Engineer: The target is S-protein homolog 7 from Arabidopsis thaliana: SKLFPKNQLYFRNSFNRNYDILTVHCKSDKDDLGIHTVARSYVYFFKFGDSIFGDTEIVCTLNHGVSATKYKVTFTAYKESRFVIRFGAIKIWEARDDGIYLTDEDHDAVKMYGW

The starting antibody Fv, with VH and VL each numbered sequentially, is: VH: EVQLVESGGGLVQPGGSLRLSCAASGFTSDIRSMNWVRQAPGKGLEWVGEIFRLYRSVTTHYAESVKGRFTISRDDSKNSLYLQMNSLKTEDTAVYYCARTEFEETDTQIRDLGFDPWGQGTTVTVSS VL: DIVMTQTPLSLSVTPGQPASISCKSSQSLLLSNGITYLNWVLQKPGQSPQRLIYEASNRGSGVPDRFSGSGSGTDFTLKISRVEAEDVGVYYCMQDLGGPTFGQGTKLEIK

Co-folded model of the target and the binder:
């Protein structure tokens, strides 16, 4: 909202292979954000506010691969903390050849998931 | 208006090293994509690599012809981009340009508007 | 890598006449997000390259409206409706769907 900074989730295609397109599909319990394709070195992102009930959760499915090789991972990309008050989280999910990495305001990139 | 000025070119022997700089003046932003592009004498343009910063996330990509030998870095406090060139070969002889990827943020995308501006270039000659 | 092929490689045009340059990519540059990752760049004699067109058909800031880009998928065209003396130079198409690659360039000269 205007009174509180919104959270921001970024999804970046960091594959080394030139033709490996990243597909991102995120959902909350109320909204389906649709399917978005991200070319190498490009970014998809969106902003959102936390629920007044403290239960905001965004689950995302990332797909990639060329020709006969396909990869798909579903994970919780954002979950509102009930124990930590924070205004405007920034989370950067980065798809690399060897996995899915997370960077935020306080931490350098960490591999969170494999493919 | 953003302006880019390259420096650091010169004559170097094969196997040597050289560091190019690209100084930016004018606009800065939280998201910045910068490129190195080179042009061998009498030849066309060849992309060398990019560096992209999104908050704490910094990533680089390189053309296969330079991967492992060239390193792109940035110093945001000086609005500067660097190209460290190691193990130089005669085929690396070229004018080296830096170029900003201009972007436009929509509600869901950071759109690439192509390379604008370009610097005036700095010449690297790799010769015995 | 995506190979970009330009035709013709050289073009000689009488001032005031139209010019057309073709660019073909080895793979489609149109992604399902609706974006076509094709750019045109001009390098005037003795100068640095400069942006002309991005996303196949959008003129960069300050680019005269006599320049237009069109095309889809793998076949692209840059048109100059009325060539002027200042348009002399080498025109490159460039894809940026993956790591950028350029066409060979088309040299435009005035007759």
């Amino acid at each position: 909202s205007k009174l509180f900074p919104k959270n921001q989730l970024y999804f970046r295609n960091s594959f080394n292979r030139n033709y490996d397109i990243l597909t991102v599909h995120c959902k909350s319990d109320k909204d389906d954000l649709g399917i978005h394709t991200v070319a190498r070195s490009y970014v998809y992102f969106f902003k959102f506010g936390d629920s007044i009930f403290g239960d905001t959760e965004i689950v995302c499915t990332l797909n990639h691969g060329v020709s006969a090789t396909k990869y798909k991972v579903t994970f919780t990309a954002y979950k509102e903390s009930r124990f930590v008050i924070r205004f405007g989280a920034i989370k950067i999910w980065e798809a690399r050849d060897d996995g899915i990495y997370l960077t935020d305001e306080d931490h350098d990139a960490v591999k969170m998931y494999g493919w | 208006e953003v302006q880019l000025v390259e420096s650091g070119g010169g004559l170097v022997q094969p196997g040597g090293s050289l560091r190019l700089s690209c100084a930016a003046s004018g606009f800065t932003s939280d998201i910045r994509s910068m490129n190195w592009v080179r042009q061998a004498p009498g030849k066309g343009l060849e992309w060398v690599g990019e560096i992209f910063r999104l908050y704490r996330s910094v990533t680089t990509h390189y053309a296969e012809s330079v991967k492992g030998r060239f390193t792109i870095s940035r110093d945001d406090s000086k609005n500067s981009l660097y190209l460290q060139m190691n193990s130089l070969k005669t085929e690396d002889t070229a004018v080296y340009y830096c170029a900003r990827t201009e972007f436009e943020e929509t509600d869901t995308q950071i759109r690439d508007l192509g390379f604008d501006p370009w610097g005036q270039g700095t010449t690297v000659t790799v010769s015995s | 890598d995506i190979v970009m092929t330009q035709t013709p490689l050289s073009l000689s045009v009488t001032p005031g006449q139209p010019a057309s340059i073709s660019c073909k990519s080895s793979q489609s540059l149109l992604l399902s997000n609706g974006i076509t990752y094709l750019n045109w760049v001009l390098q005037k004699p003795g100068q640095s390259p400069q942006r002309l067109i991005y996303e196949a058909s959008n003129r960069g800031s300050g680019v005269p409206d006599r320049f237009s880009g069109s095309g889809s998928g793998t076949d692209f065209t840059l048109k100059i409706s009325r060539v002027e003396a200042e348009d002399v130079g080498v025109y490159y198409c460039m894809q940026d769907l993956g790591g950028p690659t350029f066409g060979q360039g088309t040299k435009l000269e005035i007759k």

Analyst: All structures and outcomes here are computed predictions, untested by experiment.

Engineer: What does methionine in place of VL Ser32 do?

Analyst: Predicted affinity is essentially unchanged. This CDR-L1 position trades a hydrogen bond to target Thr37 for packing against the same residue, apparently an even exchange. The starting design remains the current lead.

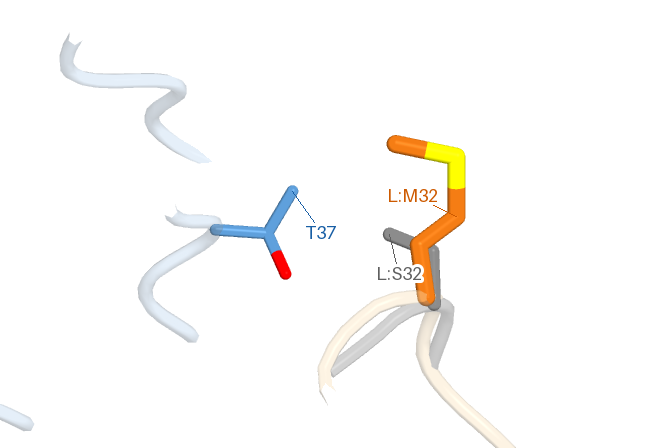
Methionine in place of VL Ser32 beside target Thr37, with the old side chain gray, the new one orange and target residues blue. Each close-up shows one of several predicted models, with close polar atoms joined by dashes; only those that persist from model to model count as bonds in the text.

Engineer: And glycine in place of VH Tyr55, with valine in place of VH Thr108?

Analyst: The mutant ranks about level and is not kept. In CDR-H2, glycine gives up tyrosine's hydrogen bond to target Tyr10 and its packing against Tyr10, Ile90 and Ile92. In CDR-H3, valine preserves the backbone bond to target Phe45 and contact with Tyr44, and adds His36. Gains may offset losses.

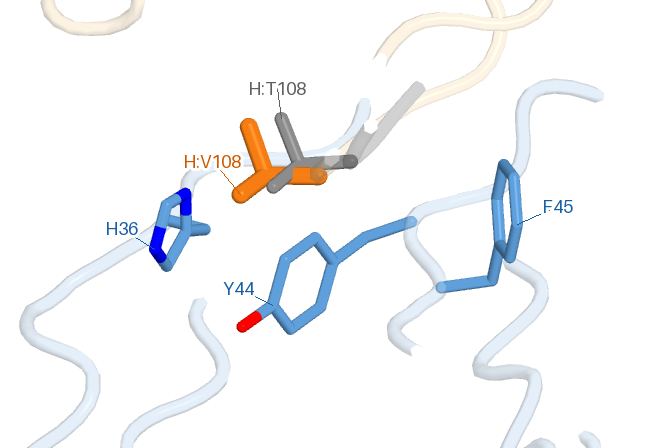
Valine in place of VH Thr108, with target His36, Tyr44 and Phe45.

Engineer: What about valine in place of VH Glu105 and histidine in place of VL Ser32?

Analyst: Predicted binding holds steady, so neither is adopted. Valine in CDR-H3 rests against target Phe45 as glutamate does, suggesting that the charge is dispensable. Histidine loses the hydrogen bond to target Thr37 and only grazes it.

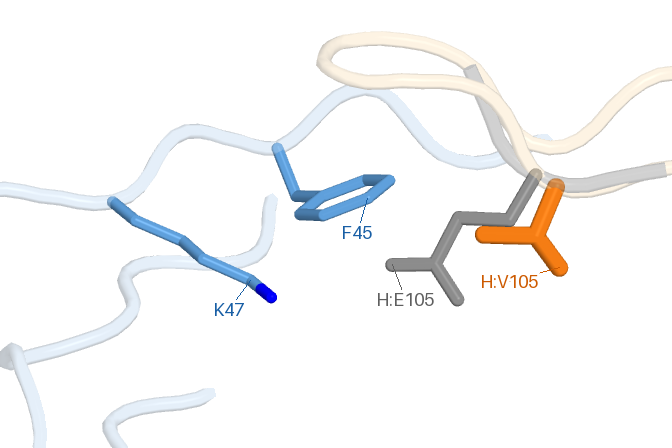
Valine in place of VH Glu105, with target Phe45 and Lys47.

Engineer: How about histidine in place of VH Ser57, with asparagine in place of VL Leu31?

Analyst: Predicted affinity decreases, and the pair is dropped. Histidine in CDR-H2 still meets target Ile92 and Thr103 and adds hydrogen bonds to Arg12 and Glu94. Asparagine in CDR-L1 bonds to target Thr37 but forfeits leucine's contacts with Ile21 and Ala39. Losing that hydrophobic packing may outweigh the new bonds, though either substitution could be responsible.

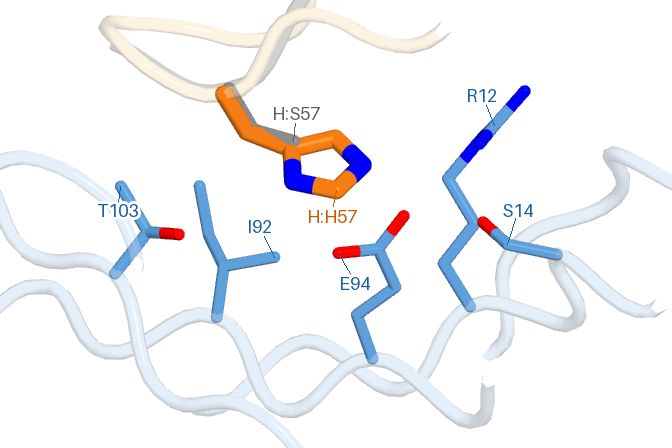
Histidine in place of VH Ser57, with target Arg12, Ile92, Glu94 and Thr103.

Engineer: And alanine in place of VH Ser57, alone?

Analyst: That is predicted to boost binding, and the mutant becomes the current lead. Like serine, alanine lies against target Ile92 and Thr103, and a methyl group probably suits that largely nonpolar spot better than a hydroxyl. Elsewhere, VH Asp112 gains a hydrogen bond to target Ser41, and VL Leu97 reaches target Ile21.

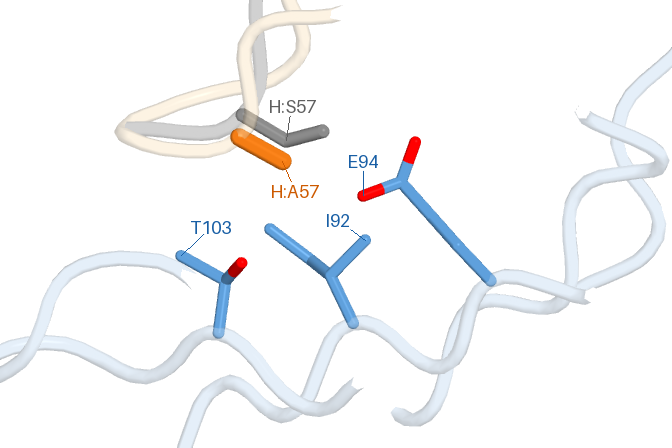
Alanine in place of VH Ser57, with target Ile92, Glu94 and Thr103.

Engineer: What happens with asparagine in place of VL Asp96 and isoleucine in place of VL Gly99?

Analyst: Predicted affinity increases, so both CDR-L3 substitutions join the current lead. Position 96 loses a backbone hydrogen bond to target Ser41 and only brushes Arg40 and Tyr42. Position 99 exchanges its backbone bond to target Asn18 for packing along Asn16, Arg17 and Arg40, while the VH framework gains hydrogen bonds to target Asn16 and Arg40. Isoleucine plausibly fills space that glycine leaves empty, but neither substitution is isolated.

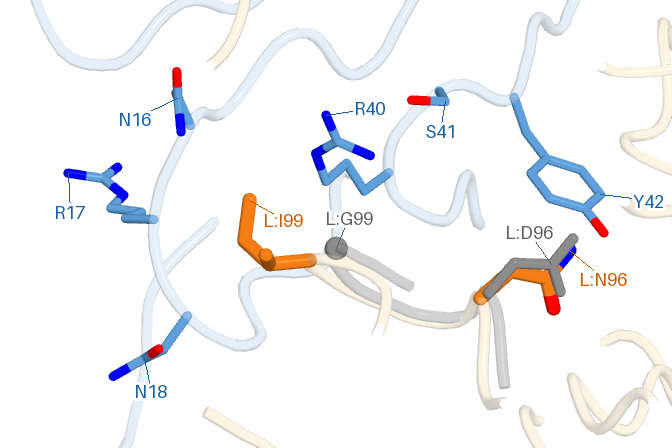
Isoleucine in place of VL Gly99 and asparagine in place of VL Asp96, with target Asn16, Arg17, Asn18, Arg40, Ser41 and Tyr42.

Engineer: Does asparagine in place of VH Thr59 matter?

Analyst: The ranking scarcely moves, and threonine stays. Asparagine retains this CDR-H2 position's hydrogen bond to target Glu94 and adds another to Arg12. The extra bond may only repay the cost of taking polar groups out of water.

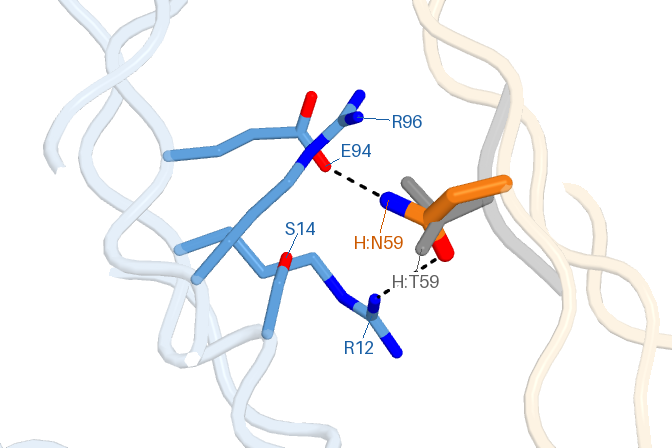
Asparagine in place of VH Thr59, with target Arg12, Ser14, Glu94 and Arg96.

Engineer: What about histidine in place of VH Arg56?

Analyst: It is predicted to diminish binding, so arginine stays. In CDR-H2, arginine lies along target Glu105 and His107 and forms a salt bridge with Asp108. Histidine touches the same loop and bonds to the backbone of target Asp104 and His107, but the bridge is gone. This acidic loop appears to prefer a long, positive side chain.

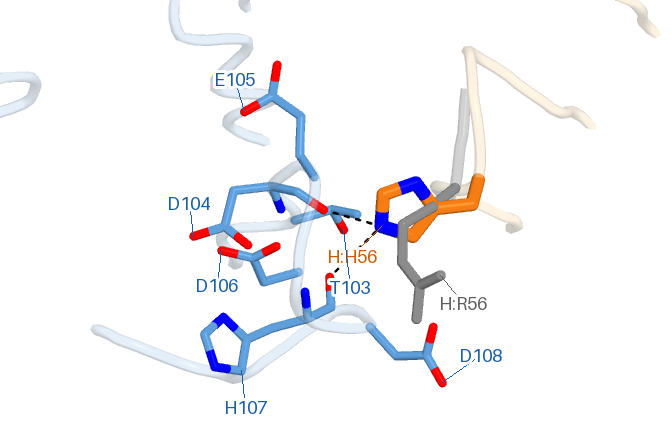
Histidine in place of VH Arg56, with target Thr103 through Asp108.

Engineer: And glutamate in place of both VH Asp107 and VH Gln109?

Analyst: Predicted affinity is slightly higher, making this the current lead. Both CDR-H3 positions stay peripheral: 107 skims target Phe45, while 109 skims target Val43, Phe45 and now Tyr42. These faint contacts do not explain the gain.

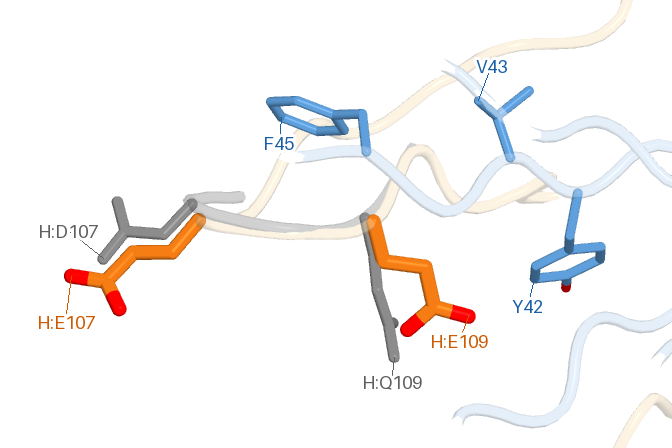
Glutamate in place of VH Gln109 and VH Asp107, with target Tyr42, Val43 and Phe45.

Engineer: What if glutamine returns in place of VH Glu109?

Analyst: Predicted affinity is comparable, and the current lead keeps glutamate. Glutamine makes only glancing contact with target Val43 and Phe45. Elsewhere, VL Ile99 loses touch with target Asn16 and Arg17, while VL Gly98 gains a backbone bond to target Asn18. The charge at VH 109 seems to matter little by itself.

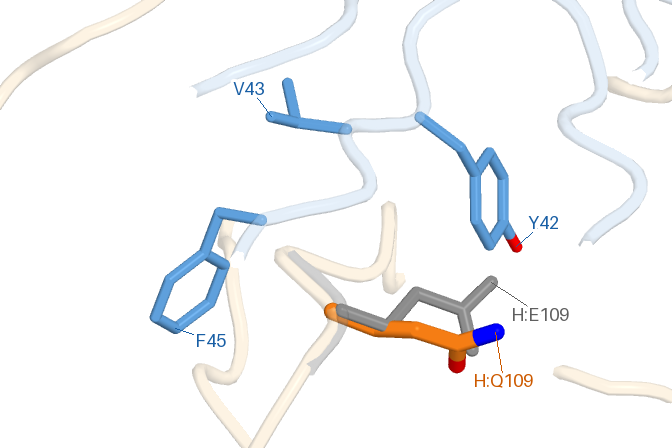
Glutamine in place of VH Glu109, with target Tyr42, Val43 and Phe45.

Engineer: How does leucine in place of VH Glu107 fare alongside aspartate in place of VL Pro100?

Analyst: There is no appreciable shift in predicted binding, and neither is retained. Leucine, like glutamate, hardly reaches target Phase45. In CDR-L3, proline's faint contact with target Arg40 disappears, and aspartate finds no stable partner. Both positions are probably too marginal to contribute much.

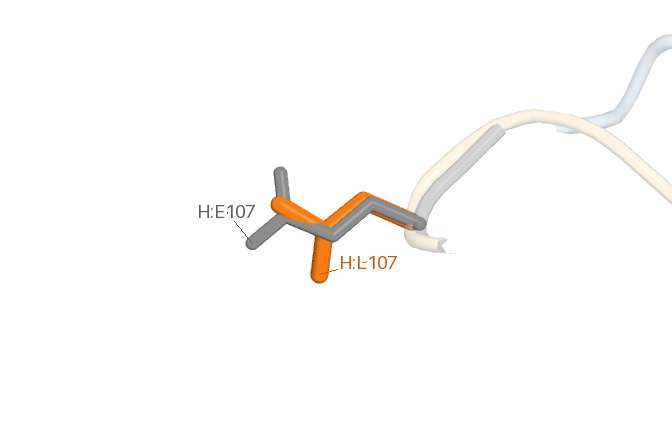
Leucine in place of VH Glu107, with no target residue close enough to draw.

Engineer: And alanine in place of VH Tyr55, with valine in place of VH Glu109?

Analyst: This mutant ranks alongside the current lead, which stands. Alanine surrenders the ring's contacts with target Tyr10 and Ile90 and just grazes Ile92. Valine remains at the fringe of target Tyr42, Val43 and Phe45. The tyrosine again looks less important than its contacts suggest, although new VL contacts with target Thr37, Ala39 and Tyr42 may compensate.

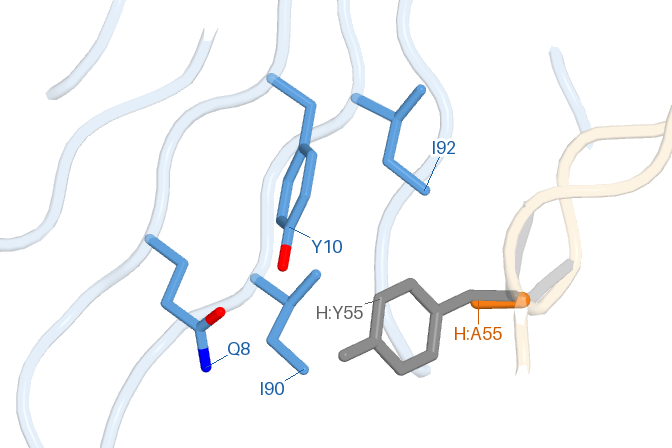
Alanine in place of VH Tyr55, with target Gln8, Tyr10, Ile90 and Ile92.

Engineer: What does alanine in place of VL Gly60 do?

Analyst: Predicted affinity stays about the same, and glycine is kept. Neither residue makes lasting contact with the target from this CDR-L2 position, so the methyl group presumably has nothing to engage.

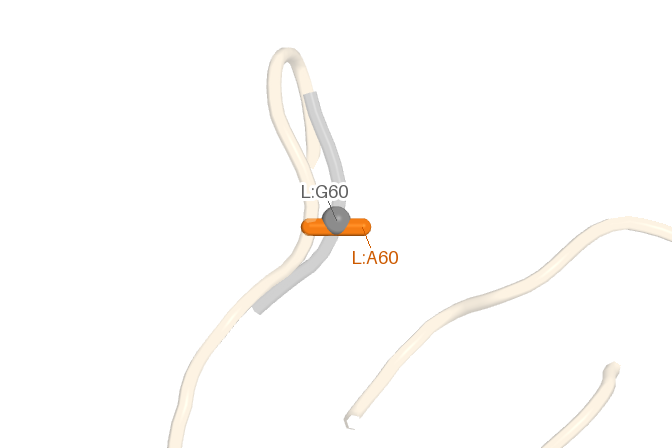
Alanine in place of VL Gly60, with no target residue near enough to show.

Engineer: How about isoleucine in place of VH Thr108?

Analyst: It leaves predicted binding much as it is and is not adopted. Both residues sit against target Tyr44 and form a backbone hydrogen bond with Phe45. Valine preserves these too, suggesting that the backbone pairing needs no help from threonine's hydroxyl.

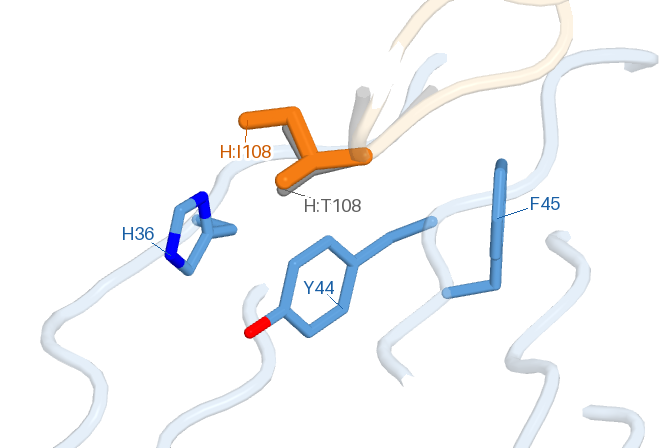
Isoleucine in place of VH Thr108, with target His36, Tyr44 and Phe45.

Engineer: And leucine in place of VH Arg56, with serine in place of VH Ala57?

Analyst: The mutant ranks lower and is set aside. Leucine touches target Glu105 but loses the salt bridge to Asp108 and contacts with Thr103, Asp106 and His107. Serine keeps the contacts with target Ile92 and Thr103 and adds a hydrogen bond to Glu94. The earlier single substitutions favor arginine and alanine here, so both changes may contribute.

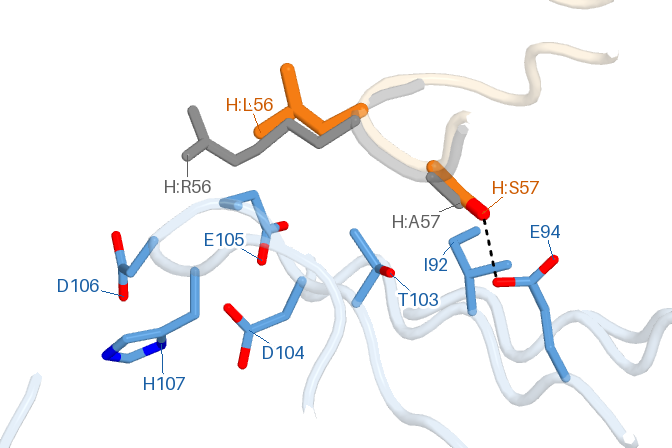
Leucine in place of VH Arg56 and serine in place of VH Ala57, with target Ile92, Glu94 and Thr103 through Asp108.

Engineer: Which design ranks highest overall?

Analyst: The current lead, carrying VH Ala57, Glu107 and Glu109 with VL Asn96 and Ile99. Its predicted affinity is far higher than the starting design's, and its interface is modelled with confidence. Its sequence is: VH: EVQLVESGGGLVQPGGSLRLSCAASGFTSDIRSMNWVRQAPGKGLEWVGEIFRLYRAVTTHYAESVKGRFTISRDDSKNSLYLQMNSLKTEDTAVYYCARTEFEETETEIRDLGFDPWGQGTTVTVSS VL: DIVMTQTPLSLSVTPGQPASISCKSSQSLLLSNGITYLNWVLQKPGQSPQRLIYEASNRGSGVPDRFSGSGSGTDFTLKISRVEAEDVGVYYCMQNLGIPTFGQGTKLEIK

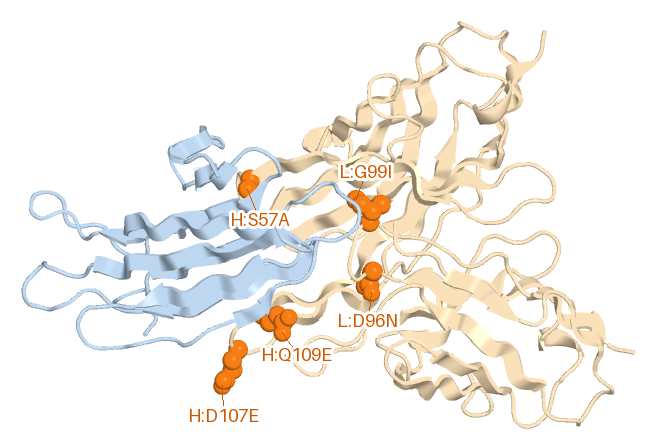
The final complex, with the target pale blue, the binder pale orange and side chains that differ from the start as orange spheres.

Engineer: So what does this target want from a binder?

Analyst: The clearest predicted preferences are in CDR-H2: a long, positive side chain at VH 56 to reach target Asp108, and a small, nonpolar one at VH 57 against target Ile92 and Thr103. From paired substitutions only, the predictions also favor isoleucine at VL 99, beside target Asn16 and Arg40, together with asparagine at VL 96, and hydrophobic leucine at VL 31 against target Ile21.

The modelled interface also rests on VH Glu50, which forms salt bridges with target Arg12 and Arg40, and on the backbones of VH 108 and Ile110, which pair with target Phase45 and Val43. VH Glu50 and Ile110 are never varied, while VH 108 accepts threonine, valine or isoleucine. VH 55, 59, 105, 107 and 109 and VL 32, 60 and 100 appear tolerant of the substitutions tried.

The predictions argue against removing the charge at VH 56, or combining a bulky polar residue at VH 57 with a polar one at VL 31. They also give little reason to chase extra hydrogen bonds, which repeatedly appear without raising predicted affinity.